The surface this binder covers has two parts: an acidic loop with the helix that follows it, and a patch around a helix end near the target's C-terminus. The target is an archaeal hemerythrin-like domain-containing protein, and the binder is a helical minibinder of 93 residues.

Target sequence: MPGPLRSLVFVHTALRNELNDLTNLAHAAAKGEDDIETLKERFDWATYALHYHAAGEDAALFPAVEAKHPGVAMTFDDDHQTDDALVAEMKQLLEADNAQDNLGRIARLADQLADRASLHMDKEERLLVPFVEEHFSMEEQGAILGGMMQAFPPEFMLKGVPWIFSHLDETLRISYATVLKGAMPAEPFAMHMSNVEKQLGPNEWAPIAAAIA

Starting binder: YSLAGLDEDEAEAAVDEMLSMDFDELSDVAEEIDPADMEELIESLDVSDDDRAEARERFQDWKDDGGGSLRRLLELLRAIRRALRRWRRRLRR

Backbone model:
């Protein structure tokens, strides 16, 4: 029975695309085909989004799973710690005075981060979410999702929602808008949808607007 | 916000400024951009044929959506910035 944690697919789609774009940009910068300032901008956003998505899972999802079924979430938590170390090394290399000399290593670390994050999210979608659906009530699953959202700063929600929509195809955009409509009061929902409309433009917004009317 | 008559240095500065704006700030500026001025800018810059073609494609994507998509505008601005940075590197050789 599909439950509310299937909503992870939306942010996971955006993160996969963002991290793949980051590694492509890092390799281009290392070849002199793009610039390090663009790479720093994309790195800052990609790792901010990754951090706060992971923080929600660390705060609510993994502890709930571990409390009821010890040992199940441990490998997922280990993934977050390893990825944090990769991010920290990349950040140090990008902030160094000789960052230009480090672009080859930064690109290899970006490859590792993108591959590791993609596999981690695949495991969550294929293994962890179905496990939670089998072993937790719908009420408990809703509480886990709510706890994850409580860990997000308002800025992450404000910037993140339009960002997620920009990475989704039309079918997933309609699904995500429907989930958001059910998950929040009308006024904040309308505010987020106004920003989505600005992000996507009128042609891409129209099918979403029709679906949630 | 005026893009009319900019040379390569001025265009790079304008694009860098727009790419540094937050979401609300860029949304307000985007309503003021004349698509004709953007097209003229792309055609006037001393950039490579390949970079110009990329910028034209991003411009058409943005224009076809009525100029109302910040995502498409950002893609266009990044294409122009990349073209101008490559132009500057050619001059240093």

Nothing here comes from an assay; every structure and every effect on binding is a model's prediction. Each mutant carries replacements in the binder and is compared with the template, meaning the best design so far.

Problem: If we change phenylalanine 23 to isoleucine, should we expect the binder to improve?

Solution: Yes, a large improvement is expected. In binder helix 2, Phe23 rests against the target's Asn195, Lys198 and Gln199. Isoleucine keeps the first two and trades Gln199 for Pro162. The binder's Ser27 also comes to touch Lys198, although its Asp65 loses some contact with target Asn203. The compact, branched side chain may let helix 2 sit more snugly. This mutant becomes the template.

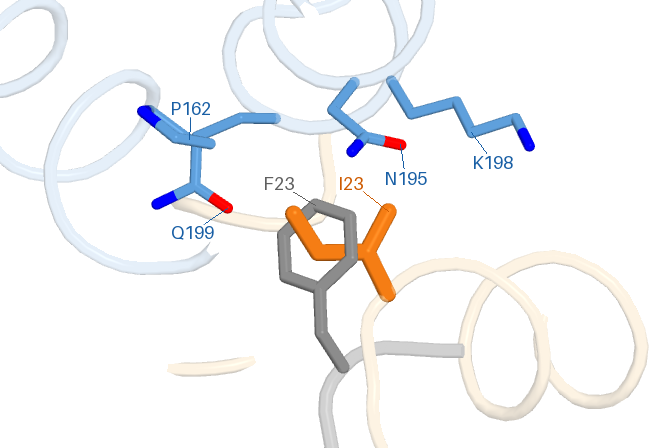
Phenylalanine 23 to isoleucine, with the old side chain in gray, the new in orange, and target Pro162, Asn195, Lys198 and Gln199 in blue. Here and below, any dashes link polar atoms that lie close in one sampled model; the text follows the consensus of the predictions, so the two can differ.

Problem: How does leucine 70 to phenylalanine change binding?

Solution: It erodes predicted binding sharply. Position 70, at the start of helix 5, keeps its backbone hydrogen bonds to target Lys198 and Gln199. However, the binder's Ile23 slips off target Pro162, and its Arg71 no longer lies against Gln199. The larger ring probably disturbs the fit around it.

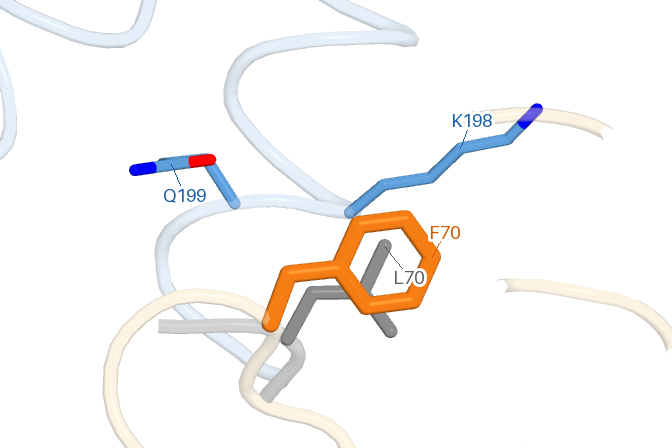
Leucine 70 to phenylalanine, beside target Lys198 and Gln199.

Problem: Does serine 27 to tyrosine give a better, worse or equivalent binder?

Solution: A worse binder, by prediction. Both side chains touch target Lys198 from helix 2, so the ring adds bulk without finding a new partner. The contacts offer no clearer explanation.

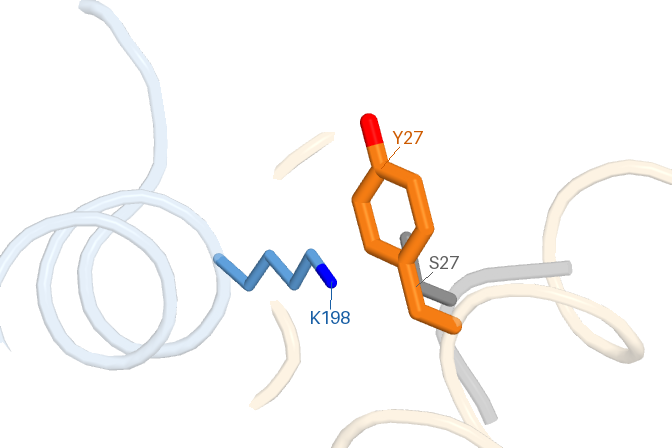
Serine 27 to tyrosine, beside target Lys198.

Problem: What do isoleucine 23 to glutamine and aspartate 65 to valine do to the strength of the complex?

Solution: They are predicted to weaken it greatly. In the template, Ile23 sits against target Pro162, Asn195 and Lys198, while Asp65 in helix 4 hydrogen bonds to target Asn203. The mutant cannot be placed reliably on the target, so its contacts are unknown, and neither replacement can be blamed alone.

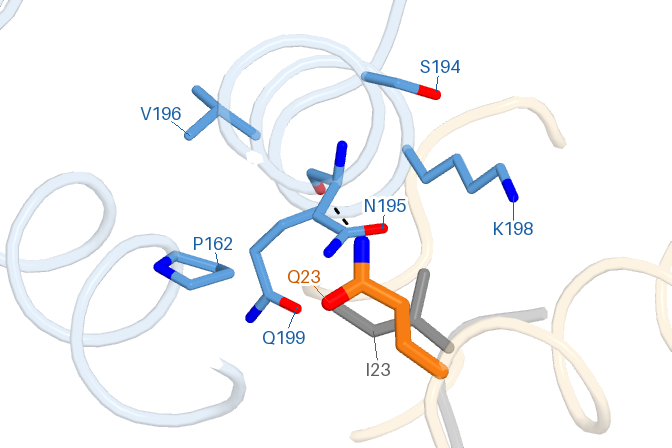
Isoleucine 23 to glutamine, with target residues including Pro162, Asn195 and Lys198.

Problem: Would arginine 86 to isoleucine make this a better or a worse binder?

Solution: A worse one, the model says. Arg86 in helix 5 lies against target Glu33 and hydrogen bonds to its backbone, whereas isoleucine only grazes it. A short hydrocarbon side chain cannot donate that bond and seems poorly suited to the acidic loop.

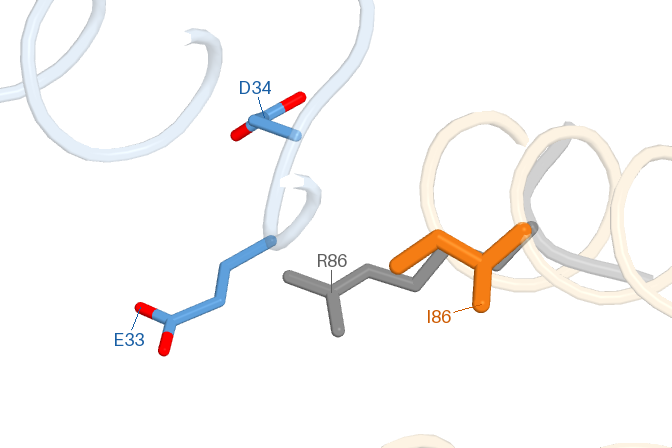
Arginine 86 to isoleucine, near target Glu33 and Asp34.

Problem: What does leucine 70 to glutamate do to affinity?

Solution: It lowers the predicted affinity. The backbone bonds to target Lys198 and Gln199 remain, as does the packing against Lys198, so the contacts do not explain the decline. One possibility is that a charge is costly to tuck in here, especially as no salt bridge to the lysine appears.

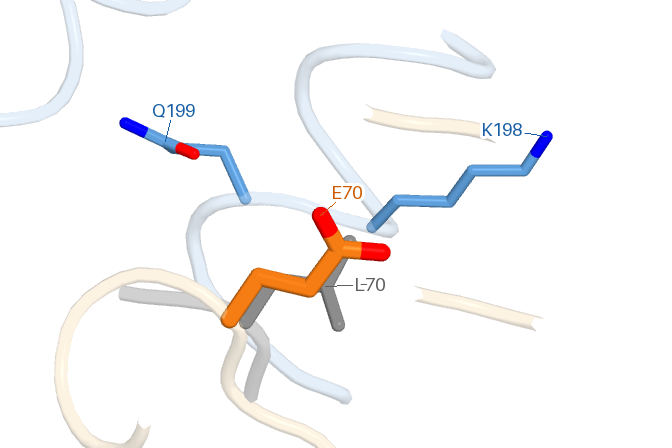
Leucine 70 to glutamate, beside target Lys198 and Gln199.

Problem: If we introduce valine 47 to isoleucine and aspartate 65 to serine, should we expect improvement?

Solution: No, expect a steep decline. Loop position 47 has no lasting contact with the target in either form. Ser65 loses the aspartate's hydrogen bond to target Asn203 and merely brushes Pro202 and Asn203. That loss is the likelier cause, though an effect of Ile47 on the binder's fold cannot be excluded.

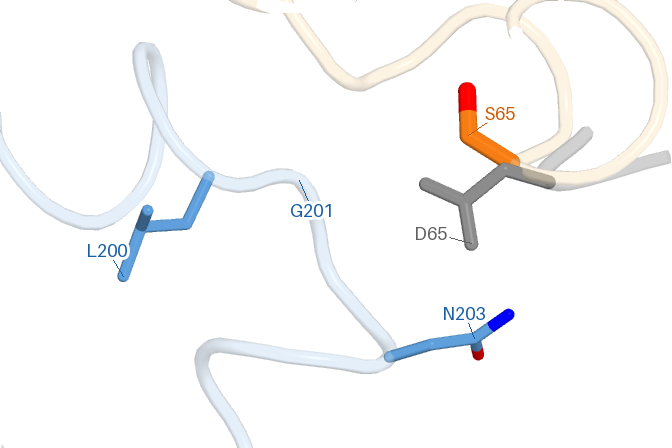
Aspartate 65 to serine, near target Leu200, Gly201 and Asn203.

Problem: How do arginine 82 to lysine and arginine 85 to methionine change binding?

Solution: They erode computed binding severely. These helix 5 arginines form salt bridges with target Asp34 and Asp35 and hydrogen bond to the Glu33 backbone and Thr38. The new side chains still touch the region but make none of those bonds, even though lysine keeps the charge. The binder's Arg81 picks up Thr38, but its Arg78 sits near the like-charged target Arg42, and its Arg71 loses packing on the other patch. The two replacements' shares cannot be separated.

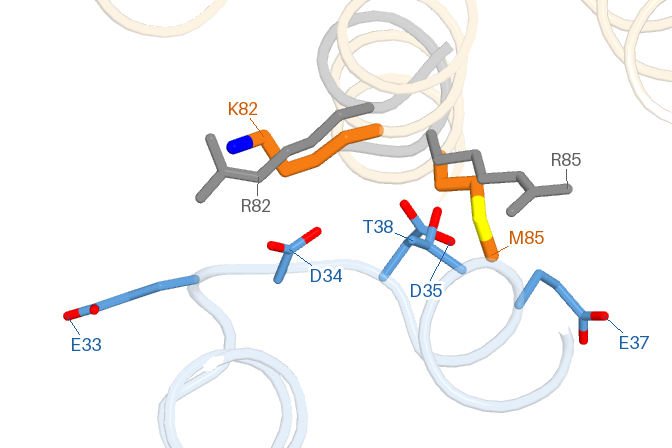
Arginine 82 to lysine and arginine 85 to methionine, with target Glu33, Asp34, Asp35, Glu37 and Thr38.

Problem: With arginine 85 to aspartate, is the binder better, worse or equivalent?

Solution: Far worse, by prediction. The replacement removes the side chain that pairs with target Asp35 and bonds to Thr38, and no trustworthy bound arrangement emerges. Repulsion between the new carboxylate and the acidic loop is a reasonable inference.

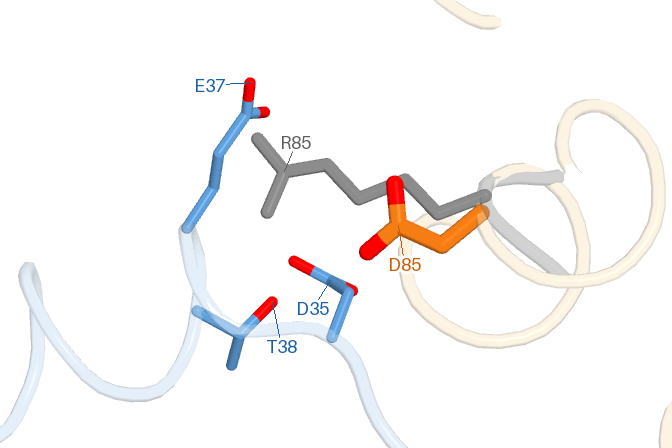
Arginine 85 to aspartate, laid onto the template's pose, with target Asp35, Glu37 and Thr38.

Problem: What do leucine 70 to phenylalanine and arginine 89 to lysine do to the strength of the complex?

Solution: They weaken the modelled complex greatly. Phe70 again keeps its backbone bonds, while the binder's Ile23 and Ser27 lose their hold on target Pro162 and Lys198, respectively. Late in helix 5, Lys89 gives up the arginine's hydrogen bond to the target's Gly32 backbone. Phe70 alone already fares badly, so the lysine's effect is unclear.

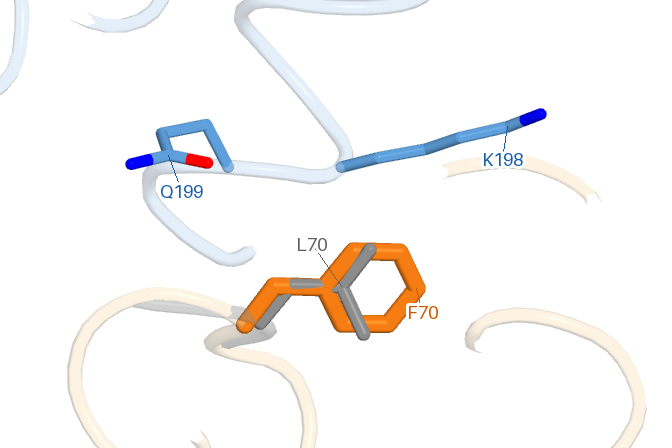
Leucine 70 to phenylalanine, with target Lys198 and Gln199.

Problem: Would aspartate 24 to threonine make a better or a worse binder?

Solution: Neither; it is predicted to stay comparable. Asp24 in helix 2 forms a salt bridge with target Lys198, while threonine only skims Asn195 and Lys198. The bridge apparently contributes little. The template keeps Asp24.

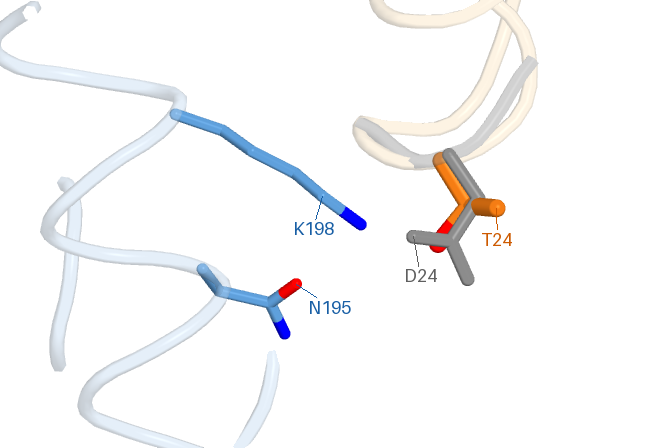
Aspartate 24 to threonine, near target Asn195 and Lys198.

Problem: What does leucine 74 to arginine do to affinity?

Solution: It raises the predicted affinity. Leu74 in helix 5 scarcely reaches target Gln199, whereas arginine hydrogen bonds to it. The gain could come from that bond or from replacing an underused hydrophobic side chain with a polar one. Arg74 joins Ile23 in the template.

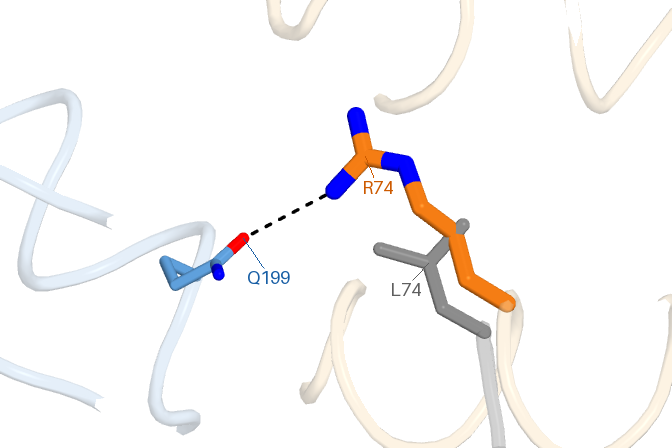
Leucine 74 to arginine, beside target Gln199.

Problem: If we change arginine 93 to glutamine, should we expect the binder to improve?

Solution: No, expect no meaningful change. This is the binder's last residue, and neither side chain engages the target consistently. The replacement is not kept.

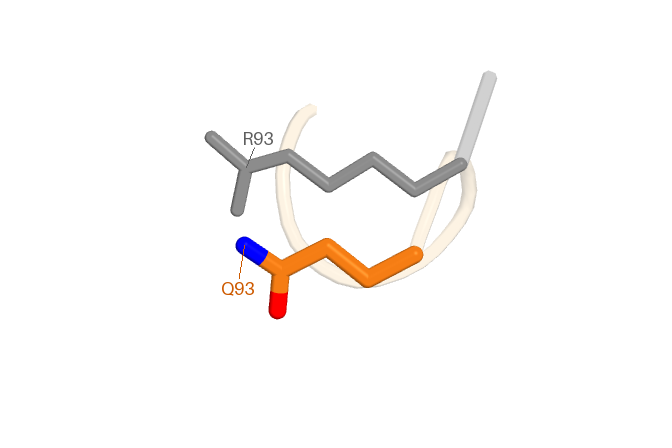
Arginine 93 to glutamine, with no target residue close enough to be drawn.

Problem: How does arginine 74 to asparagine change binding?

Solution: It leaves predicted binding about as it is. Asparagine loses the hydrogen bond to target Gln199 and finds no other stable contact. This suggests that arginine's advantage over leucine owes more to polarity than to that particular bond. The template retains Arg74.

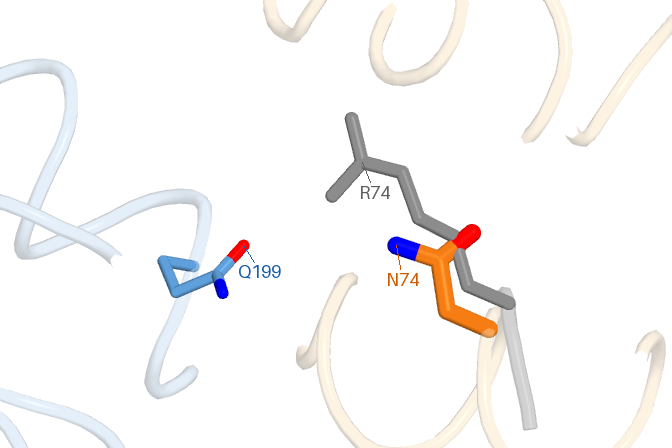
Arginine 74 to asparagine, with target Gln199.

Problem: Do isoleucine 23 to glutamine and aspartate 65 to serine give a better, worse or equivalent binder?

Solution: A much worse binder is predicted. Gln23 gains hydrogen bonds to target Asn195 but leaves Pro162. Ser65 drops the bond to target Asn203, which the backbone of binder Asp64 takes up, and the binder's Arg85 loses its bond to target Thr38. The new polar contacts appear not to repay the combined losses.

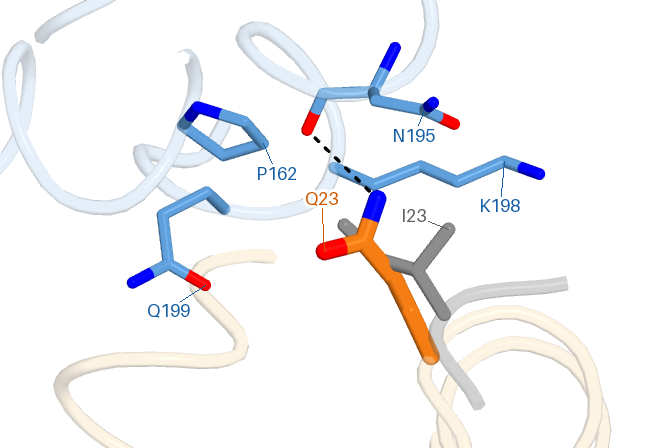
Isoleucine 23 to glutamine, among target Pro162, Asn195, Lys198 and Gln199.

Problem: What do arginine 85 to tyrosine and arginine 86 to asparagine do to the strength of the complex?

Solution: Nothing notable, in the model. Tyr85 exchanges the salt bridge to target Asp35 and the bond to Thr38 for packing against Asp34 and Asp35, which may be a fair trade. Arg86 makes only glancing contact with the loop in this template, as does asparagine. Neither replacement is carried forward.

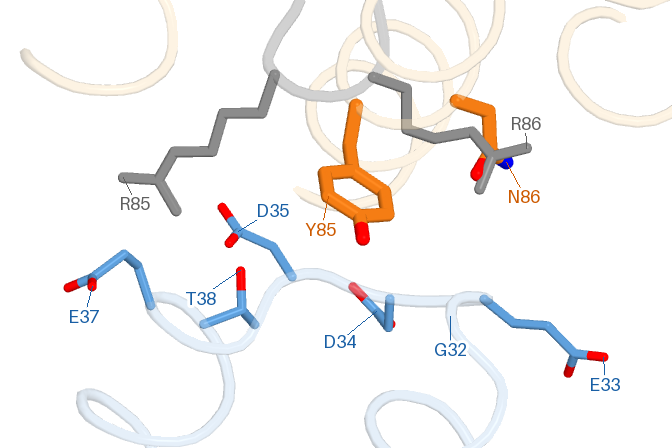
Arginine 85 to tyrosine and arginine 86 to asparagine, with target residues including Glu33, Asp34, Asp35 and Thr38.

Problem: Would isoleucine 23 to glutamine with arginine 81 to histidine make a better or a worse binder?

Solution: A far worse one, as computed. Gln23 again bonds to target Asn195 and loses Pro162. In helix 5, the shorter, mostly neutral His81 fails to keep the salt bridge to target Glu41. The binder's Ser69 also loses its bond to the target's Leu200 backbone. Either replacement, or both, could be responsible.

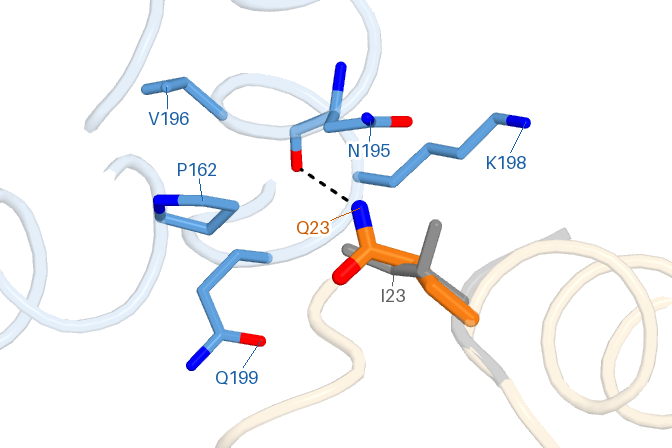
Isoleucine 23 to glutamine, with target Pro162, Asn195, Val196, Lys198 and Gln199.

Problem: What do arginine 72 to methionine and arginine 85 to tyrosine do to affinity?

Solution: They raise the predicted affinity, although each gives up a salt bridge. Met72, early in helix 5, hardly meets target Glu204, the arginine's former partner. Tyr85 spreads across target Glu33, Asp34 and Asp35, and the binder's Arg89 settles against target Gly32. Broader packing on the loop may explain the gain, but the credit belongs to the pair. Both enter the template.

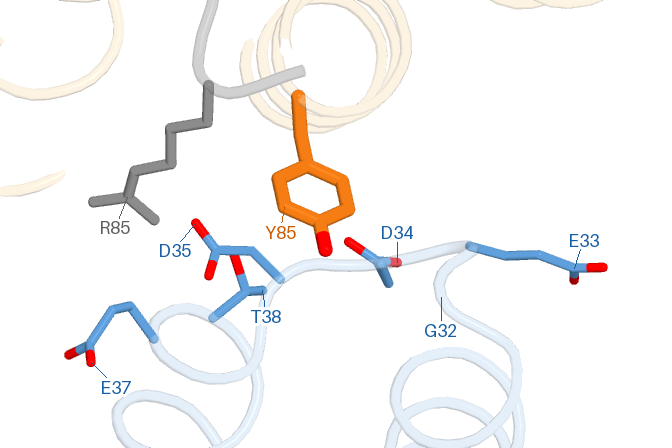
Arginine 85 to tyrosine, with target residues including Gly32, Glu33, Asp34 and Asp35.

That mutant is the best of the series. It differs from the start by Ile23, Met72, Arg74 and Tyr85, is predicted to bind far better, and has a confidently modelled interface.

Final binder: YSLAGLDEDEAEAAVDEMLSMDIDELSDVAEEIDPADMEELIESLDVSDDDRAEARERFQDWKDDGGGSLRMLRELLRAIRRALYRWRRRLRR

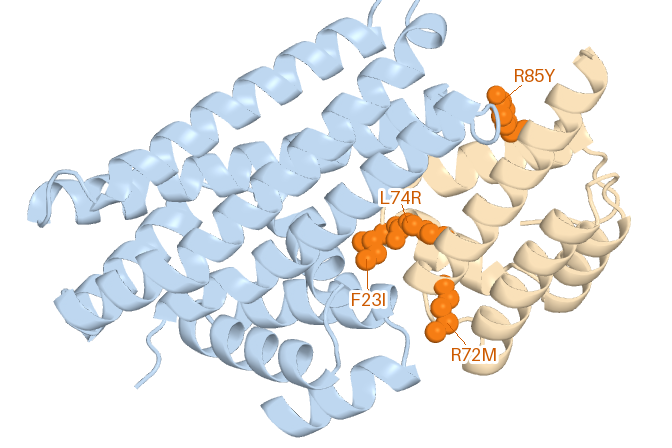
The whole final complex, with the target in pale blue, the binder in pale orange, and side chains that differ from the start as orange spheres.

So what does this target want? At its helix end, the predictions favor a close fit with moderately sized aliphatic side chains. Binder position 23 does best as isoleucine, against target Pro162, Asn195 and Lys198. Position 70 does best as leucine, within a stretch from Ser69 to Arg71 that hydrogen bonds to the target's backbone. Position 74 prefers a polar residue, with arginine and asparagine about equal. Asp65, which bonds to target Asn203, looks worth keeping, though it is never replaced alone.

Along the acidic loop and its helix, the predictions favor arginine at binder position 86 over isoleucine, and probably arginines at 81 and 82, where the evidence comes from paired replacements. Position 85 can take either an arginine that pairs with target Asp35 or a tyrosine that lies across the loop, the latter doing best alongside Met72. Positions 24 and 93 seem forgiving.

The predictions discourage aromatic bulk at binder positions 23, 27 and 70, negative charge at 70 and 85, and every tested combination containing Gln23. They favor judging a replacement by how well the surrounding contacts survive, since gaining or losing a single polar bond is an unreliable guide on this surface.